User: A helical surface that mixes charged, polar and oily side chains poses a chemical problem: a binder has to make up for the water it displaces. The target here is an HTH marR-type domain-containing protein from Enterococcus, and the binder is a nanobody.

Target sequence: MEPVKTNEDNLSENIYQANLVQQEFIETRLKKIGLTSHQARALNYISRYPGVIQKKIANYLGKQDATITNILKTLEKKDYIYREIPKNNERQKNLFLTEKGEESIKQIRLIFQDLEAQLTQELEAEEQLLLKKLLKKIQ

Starting nanobody: QVQLQESGGGLVQPGGSLRLSCAASGSDLSFYDTGWYRQPPGKQREWVATIPDNGKIKYADSVKGRFAISRDNAKNTVYLQMNDLKPEDTAVYYCNAGGPWYTSWGQGTQVTVSS

Folding the sequences together gives this model.
């Protein structure tokens, strides 16, 4: 479903529309490899922090514990992650990527390489550098 | 798309210091959360320190007060200053740069702390 576009040619509307195009690209490509956006972000976080507990992922994603529990159960059922019980705390489960999880991280990276190529294909190198600088200024 | 290269590892005596560098190409590190990790012999990779694109620098308890992470945006480089090194700091040290969707890793640099 395409969002409604206005005729406003101000900066905020153009940023909003560019983000919608980017989000649709990301979600469409993740769906082709069987992932939602939240699943991909959770996998990336576990990749950065092997052994992380669920609470830290919930805080990172800004989601309630129940929502994260469902995301992680789905990822575990699909064999993207596994849990280990540390020797000194049998009630705490540390999260790790499986080999399939590691492969999914590579696939996610390729999606973002393709996105970058698509975003920049009509921009000169100088324009790309300037755009990055300007966007950083307003953040 | 960011590519990372670590350097500065080596052999050092206990109590010594080393400064690790993580030079980036292909993208500006200021867009990323950047961190240092290490993999001790026979153990899993563990987190050491993070310098986010915005927000507070964080350290693992085991290195707090001895290690300092910093970023030089002009050189597109992140550093890890390691002081008061101990034998348990022996590991291959990796840097990474990560956003919400994916993470890029360097190839690692060996640090050995031995008498």
């Amino acid at each position: 479903m395409e969002p409604v576009k206005t005729n406003e040619d101000n900066l905020s509307e153009n940023i909003y529309q560019a983000n919608l195009v980017q989000q649709e690209f990301i979600e469409t490509r993740l769906k082709k490899i069987g992932l939602t956006s939240h699943q991909a972000r959770a996998l990336n976080y576990i990749s950065r922090y092997p052994g992380v507990i669920q609470k830290k992922i919930a805080n990172y994603l800004g989601k309630q514990d129940a929502t994260i529990t469902n995301i992680l159960k789905t990822l575990e059922k699909k064999d993207y992650i596994y849990r280990e019980i540390p020797k000194n705390n049998e009630r705490q489960k540390n999260l790790f990527l499986t080999e399939k999880g590691e492969e999914s991280i590579k696939q996610i990276r390729l999606i973002f390489q393709d996105l970058e190529a698509q975003l920049t294909q009509e921009l000169e190198a100088e324009e790309q550098l300037l755009l990055k600088k300007l966007l950083k200024k307003i953040q | 798309q960011v590519q990372l290269q670590e350097s500065g590892g080596g052999l050092v005596q206990p109590g010594g210091s080393l400064r690790l560098s993580c030079a980036a190409s292909g993208s500006d590190l200021s867009f990323y959360d950047t961190g240092w990790y290490r993999q001790p012999p026979g153990k899993q990779r563990e987190w050491v320190a993070t310098i986010p694109d915005n927000g507070k620098i964080k350290y693992a308890d085991s290195v707090k007060g001895r290690f300092a992470i910093s970023r030089d945006n002009a050189k597109n480089t992140v550093y890890l200053q390691m002081n008061d090194l101990k034998p348990e700091d022996t590991a291959v040290y990796y840097c990474n740069a990560g956003g919400p969707w994916y993470t890029s890793w360097g190839q690692g640099t060996q640090v050995t702390v031995s008498s």

How should I read the trials?

Advisor: All structures and binding outcomes here are computed estimates, not measurements. Each trial alters the best design so far, called the baseline, and is compared with it. Residues are numbered sequentially along each chain, without an antibody numbering scheme.

User: What does D33T do in the binder's CDR1 loop?

Advisor: The starting design has no reliable placement on the target, so Asp33 has no assignable partners. The predicted effect is negative. The variant's placement is also uncertain, leaving no contacts to explain the result.

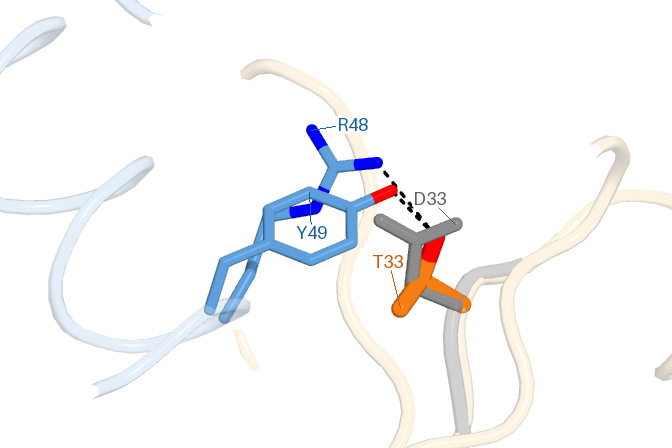
D33T near target Arg48 and Tyr49, with the old binder laid onto the new pose, the old side chain gray, the new one orange and target residues blue. Dashes in these pictures mark polar contacts in a single prediction; the discussion ignores those that don't recur across predictions.

User: What about F31H+W101T+T103I?

Advisor: Binder Phe31 lies in CDR1, and Trp101 and Thr103 in CDR3, all without dependable contacts. Together the changes have a negative predicted effect. No trustworthy pose emerges to show why, and the starting design remains the baseline.

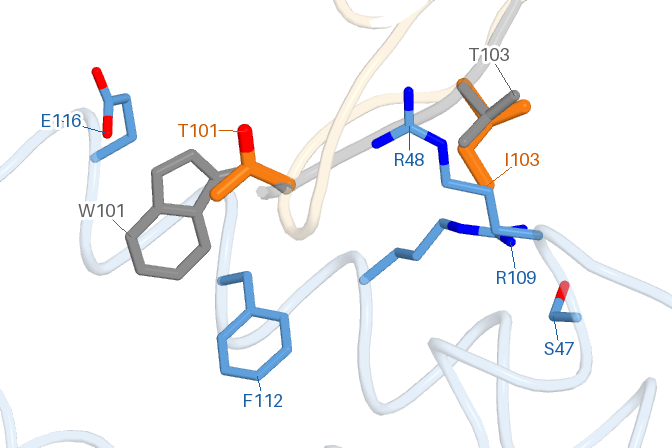
W101T+T103I near target Arg48, Arg109 and Phe112, with the old binder laid onto the new pose.

User: And T50D+D53N, in CDR2?

Advisor: Neither Thr50 nor Asp53 has an identifiable partner. The predicted effect is positive, and this becomes the baseline. The binder now takes a defined position, where its Asp50 forms a salt bridge with target Arg48 and both hydrogen-bonds to and rests against target Tyr49. Binder Asn53 makes no lasting contact. Charge pairing plausibly helps, though neither change is tested alone.

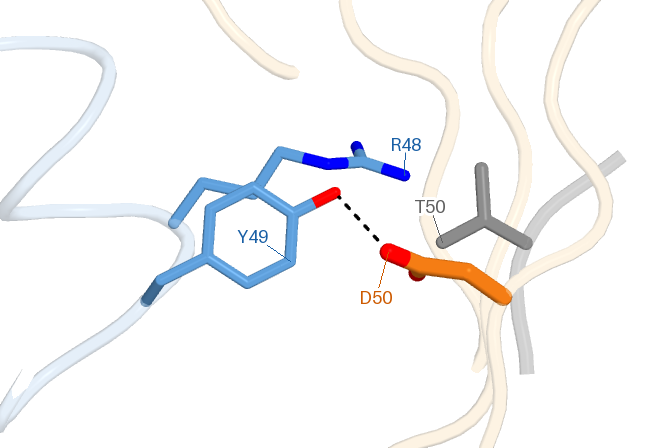
T50D beside target Arg48 and Tyr49.

User: How does W101Y fare?

Advisor: Binder Trp101 lies against target Ile26, Ser37, Ala40, Arg41 and Phe112. The predicted effect is roughly neutral, so the baseline keeps tryptophan. Tyrosine touches the same residues plus target Leu30, suggesting that either aromatic ring can cover this largely nonpolar patch.

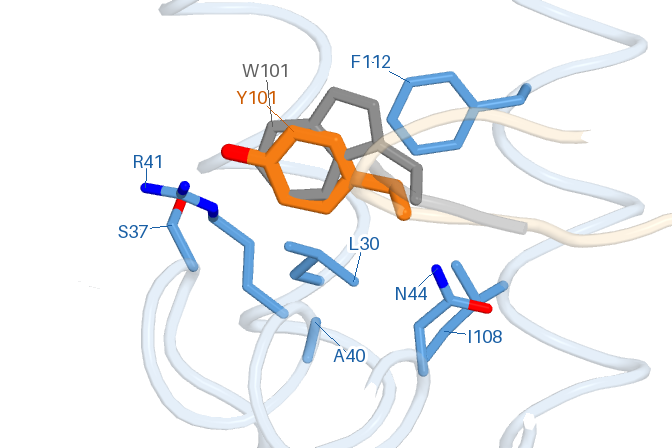
W101Y among target Leu30, Ser37, Ala40, Arg41 and Phe112.

User: What happens with G35Q+G98D?

Advisor: Binder Gly35 in CDR1 and Gly98 in CDR3 each graze target Arg48. This trial's predicted effect is strongly negative, and the binder loses its reliable placement. An acid near arginine might seem attractive, but either new side chain could crowd a spot where glycine allows close approach.

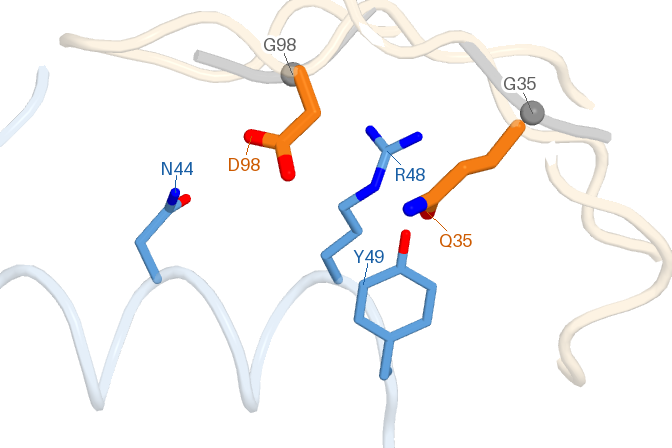
G35Q+G98D near target Asn44, Arg48 and Tyr49, with the variant laid onto the earlier pose.

User: What does T103D do?

Advisor: Binder Thr103 hydrogen-bonds to target Asn44. The change has a positive predicted effect and joins the baseline. Asp103 keeps that bond, lies against target Arg48 in a salt bridge, and adds a backbone hydrogen bond with target Arg109. A carboxylate probably suits this spot because it can serve both the amide and the positive charge.

Elsewhere, binder Arg45 bonds to the backbone of target Ser47, and the backbone of binder Gly99 to Arg48. Binder Tyr37 trades its bond to Arg48's backbone for contact with target Tyr49, while binder Asp50 loses its salt bridge.

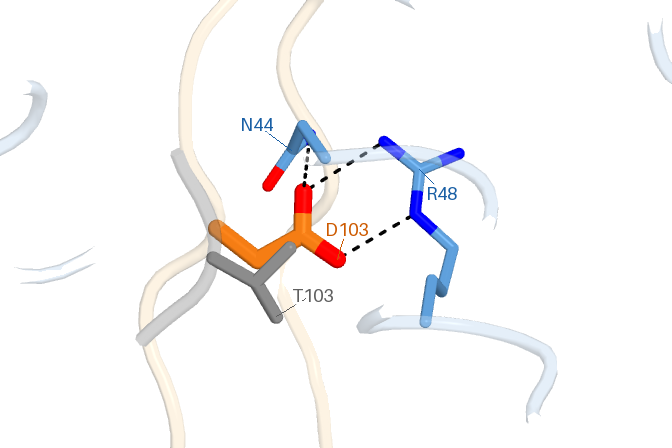
T103D beside target Asn44 and Arg48.

User: And G99Q+W101Y?

Advisor: Binder Gly99 makes backbone hydrogen bonds with target Asn44 and Arg48, while Trp101 covers target Ile26, Leu30, Ser37, Arg41 and Phe112. Here the predicted effect is positive, and both changes carry forward. Gln99 preserves the backbone bonds, and Tyr101 adds contact with target Ala40 and a hydrogen bond to Ser37. That bond may help, but W101Y alone is neutral on an earlier baseline, so the gain could come from glutamine or from the combination.

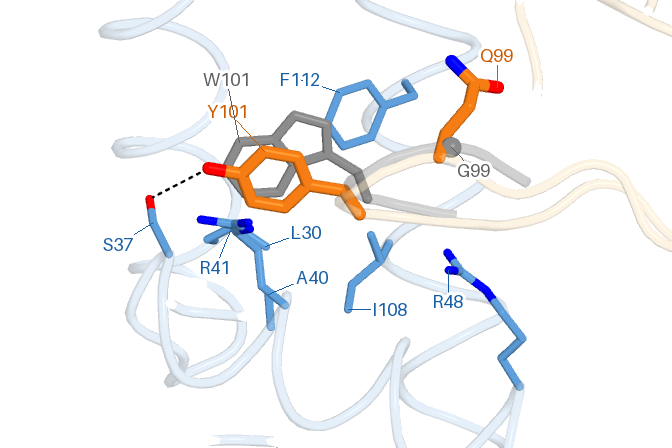
G99Q+W101Y with target Leu30, Ser37, Ala40, Arg48 and Phe112.

User: How about G98H+P100V, both in CDR3?

Advisor: Binder Gly98 brushes target Arg48, and Pro100 lightly touches target Arg41, Asn44 and Tyr60. The predicted effect is strongly negative. His98 leans on Arg48 and hydrogen-bonds to it, Val100 only grazes Asn44, and the binder shifts. It gains contacts with target Arg109, Lys132 and Lys136 but loses others with Tyr49, Tyr82 and Phe96. Added bulk or the loss of proline's rigidity may seat the loop less well.

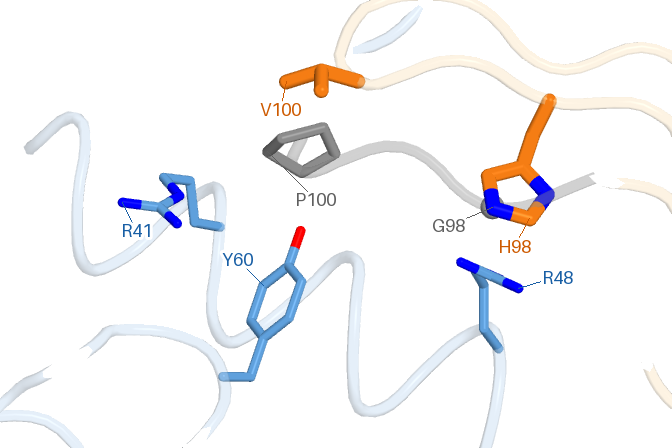
G98H+P100V near target Arg41, Arg48 and Tyr60.

User: What comes of G98L+Y102F?

Advisor: Binder Gly98 skims target Arg48, while Tyr102 in CDR3 rests on target Arg109 and Phe112. The pair has a large negative predicted effect, leaving no dependable pose. Leucine may be too big here, although removing the tyrosine hydroxyl could also matter.

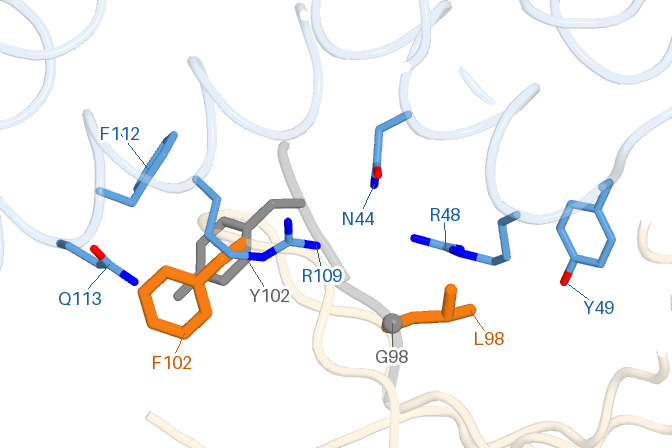
G98L+Y102F near target Arg48, Arg109 and Phe112, with the variant laid onto the earlier pose.

User: And S30T+Y101D?

Advisor: Binder Ser30 in CDR1 has no regular partner, whereas Tyr101 covers the nonpolar patch and bonds to target Ser37. The predicted effect is sharply negative, and the binder cannot be placed reliably. The likelier cause is the exchange of a broad ring for a short, charged group that is costly to remove from water.

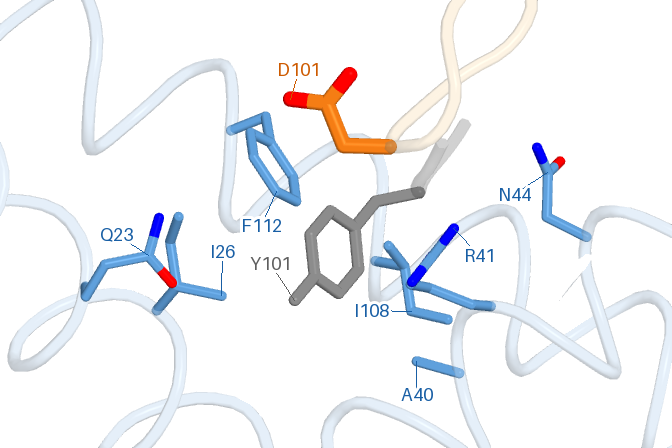
Y101D near target Ile26, Ala40, Arg41 and Phe112, with the variant laid onto the earlier pose.

User: What about G26D+S30D+G98A?

Advisor: Binder Gly26 and Ser30, both in CDR1, lack steady contacts, and Gly98 just reaches target Arg48. With a positive predicted effect, all three changes enter the baseline. Asp26 grazes target Lys132, Asp30 has no consistent partner, and Ala98 still only brushes Arg48. Binder Gln1 now lies against target Arg109 and bonds to its backbone, while hydrogen bonds from binder Gln44 to target Tyr82 and binder Asp50 to target Tyr49 disappear. Extra negative charge may complement the target's lysines, but no single change can take the credit.

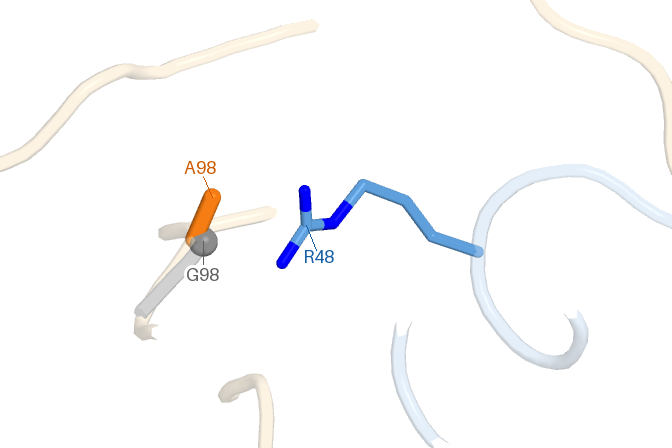
G98A beside target Arg48.

User: How does D26V+Y101E turn out?

Advisor: Binder Asp26 lightly touches target Lys132, and Tyr101 sits on the patch around target Ile26 and Phe112. The predicted effect is strongly negative, with no credible placement. Glutamate is longer than aspartate but probably just as ill suited to a nonpolar surface, and losing Asp26 may contribute.

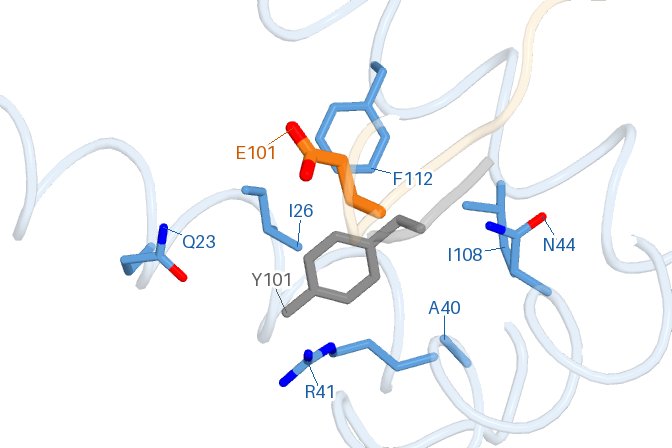
Y101E near target Ile26, Ala40, Arg41 and Phe112, with the variant laid onto the earlier pose.

User: What does N96Y+D103Q do?

Advisor: Binder Asn96 in CDR3 grazes target Arg48, and Asp103 engages target Asn44, Arg48 and Arg109. A large negative predicted effect follows, and the pose becomes uncertain. Glutamine cannot form the salt bridge, and tyrosine might crowd Arg48, so either could be responsible.

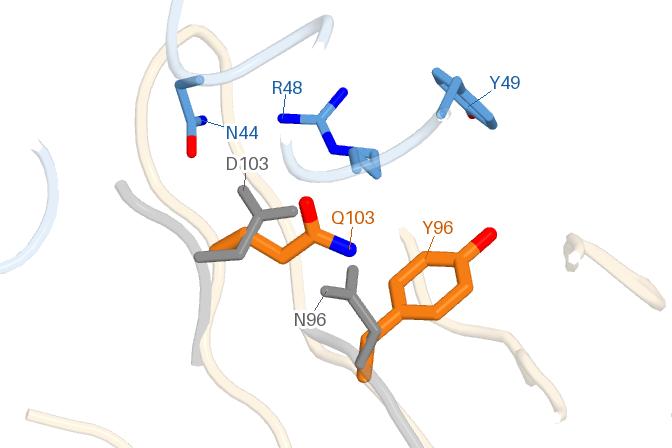
N96Y+D103Q near target Asn44, Arg48 and Tyr49, with the variant laid onto the earlier pose.

User: And D50V+P100N?

Advisor: In this baseline, binder Asp50 only brushes target Tyr49, while Pro100 rests on target Arg41 and makes a backbone hydrogen bond with target Asn44. The predicted effect is heavily negative. Val50 still brushes Tyr49, and Asn100 makes backbone bonds with Asn44 and Arg48 but no longer rests on Arg41. The binder shifts, gaining hydrogen bonds to target Arg41, Tyr45 and Lys136. Its Gln1 leaves target Arg109, and its Asp28 loses a salt bridge with Lys136. Proline may hold the loop in shape, though the lost acid could matter too.

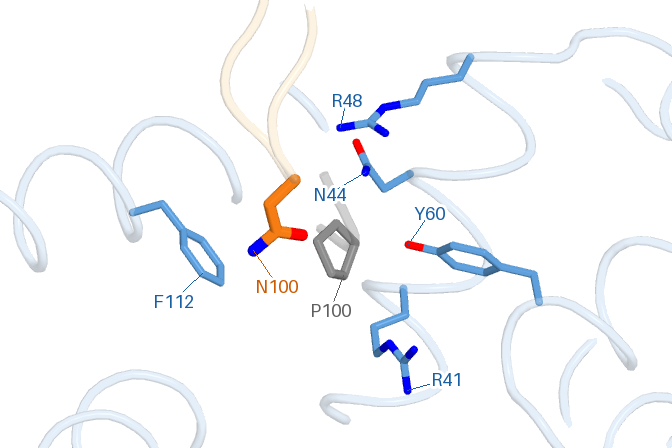
P100N among target Arg41, Asn44, Arg48 and Tyr60.

User: What happens with D26E+P100K?

Advisor: Binder Asp26 skims target Lys132, and Pro100 lies against target Arg41. For this pair, the predicted effect is negative. Glu26 gains a backbone hydrogen bond with Lys132, while Lys100 keeps contact with Arg41 but brings two positive charges together. Binder Gln1 also stops resting on target Arg109. Repulsion and a looser loop are both plausible costs.

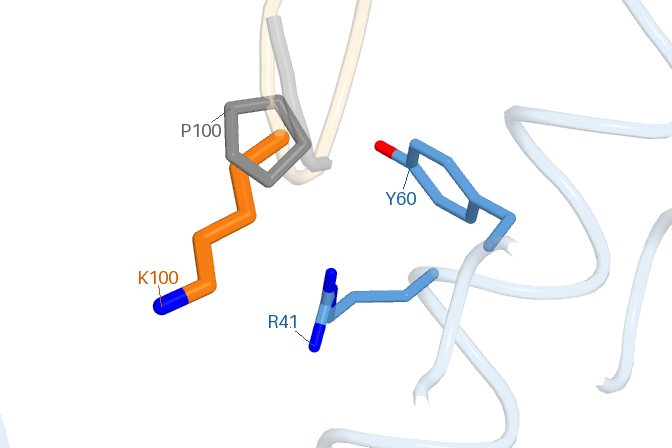
P100K beside target Arg41 and Tyr60.

User: How about D26G+D103S?

Advisor: Binder Asp26 just reaches target Lys132, and Asp103 pairs with target Arg48 while bonding to Asn44 and Arg109. The predicted effect is strongly negative. Gly26 has no stable contact, Ser103 bonds only to Asn44, and binder Gln99 loses its backbone bond to Arg48. Hydrogen bonds to target Tyr49 and Tyr82 return, apparently without compensating. The weakened hold on Arg48 is the likely cause, although both changes remove a negative charge.

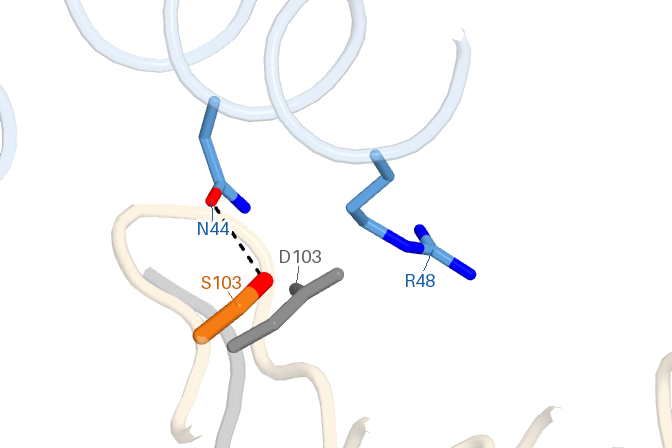
D103S beside target Asn44 and Arg48.

User: What does Y101D do alone?

Advisor: Binder Tyr101 contacts target Ile26, Leu30, Ser37, Ala40, Arg41 and Phe112. Replacing it has a large negative predicted effect. The binder adopts a different pose, with Asp101 against target Phe112 and Gln113 and making a backbone hydrogen bond to the latter. This isolated change supports the inference that the patch needs a broad, uncharged side chain.

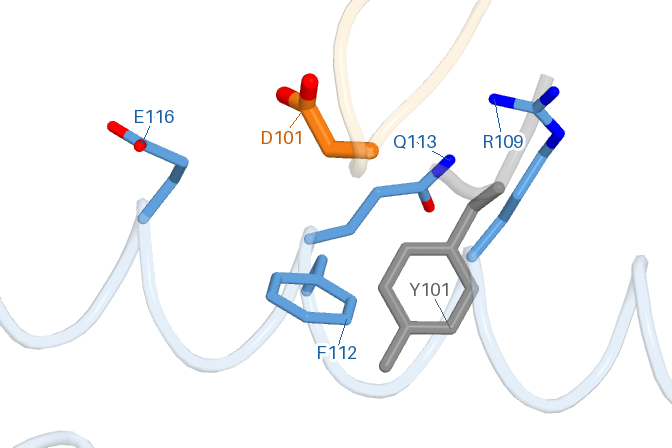
Y101D near target Arg109, Phe112, Gln113 and Glu116, with the old binder laid onto the new pose.

User: Which design is best overall?

Advisor: It is the baseline carrying G26D+S30D+T50D+D53N+G98A+G99Q+W101Y+T103D. Its predicted binding is far better than the starting design's, and its interface is modelled with confidence.

Final nanobody: QVQLQESGGGLVQPGGSLRLSCAASDSDLDFYDTGWYRQPPGKQREWVADIPNNGKIKYADSVKGRFAISRDNAKNTVYLQMNDLKPEDTAVYYCNAAQPYYDSWGQGTQVTVSS

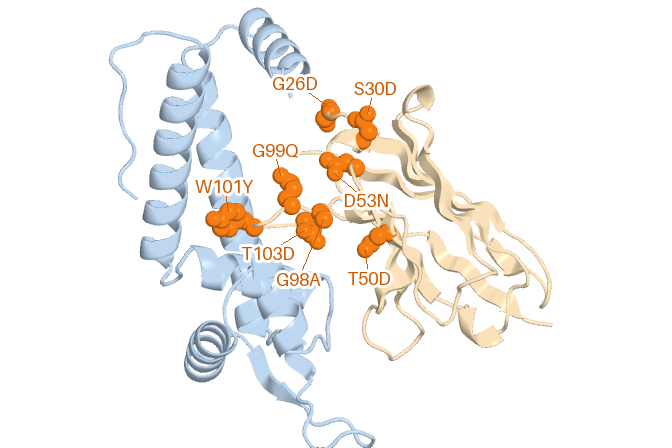
The whole final complex, with the target pale blue, the binder pale orange and side chains that differ from the start as orange spheres.

User: So what does this target want from a binder?

Advisor: The predictions favor a CDR3 that combines an aromatic anchor with a well-placed acid. At binder position 101, tyrosine or tryptophan covers the patch around target Ile26, Ala40 and Phe112, while neighboring Tyr102 rests on target Arg109 and Phe112. Aspartate at binder position 103 joins target Asn44 and Arg48. Leading into these, the favored loop has glycine or alanine at 98, backbone hydrogen bonds from Gln99, and proline at 100.

The binder's framework adds support, with Tyr37, Trp47 and Trp105 gathered around target Arg48 and Tyr49. An acidic CDR1 appears to suit the nearby lysines, with binder Asp28 pairing with target Lys136.

The clearest thing to avoid is an acid at binder position 101. With less certainty, because those changes come in pairs, the predictions also disfavor side chains larger than alanine at 98, replacing Pro100, and removing the charge at 103.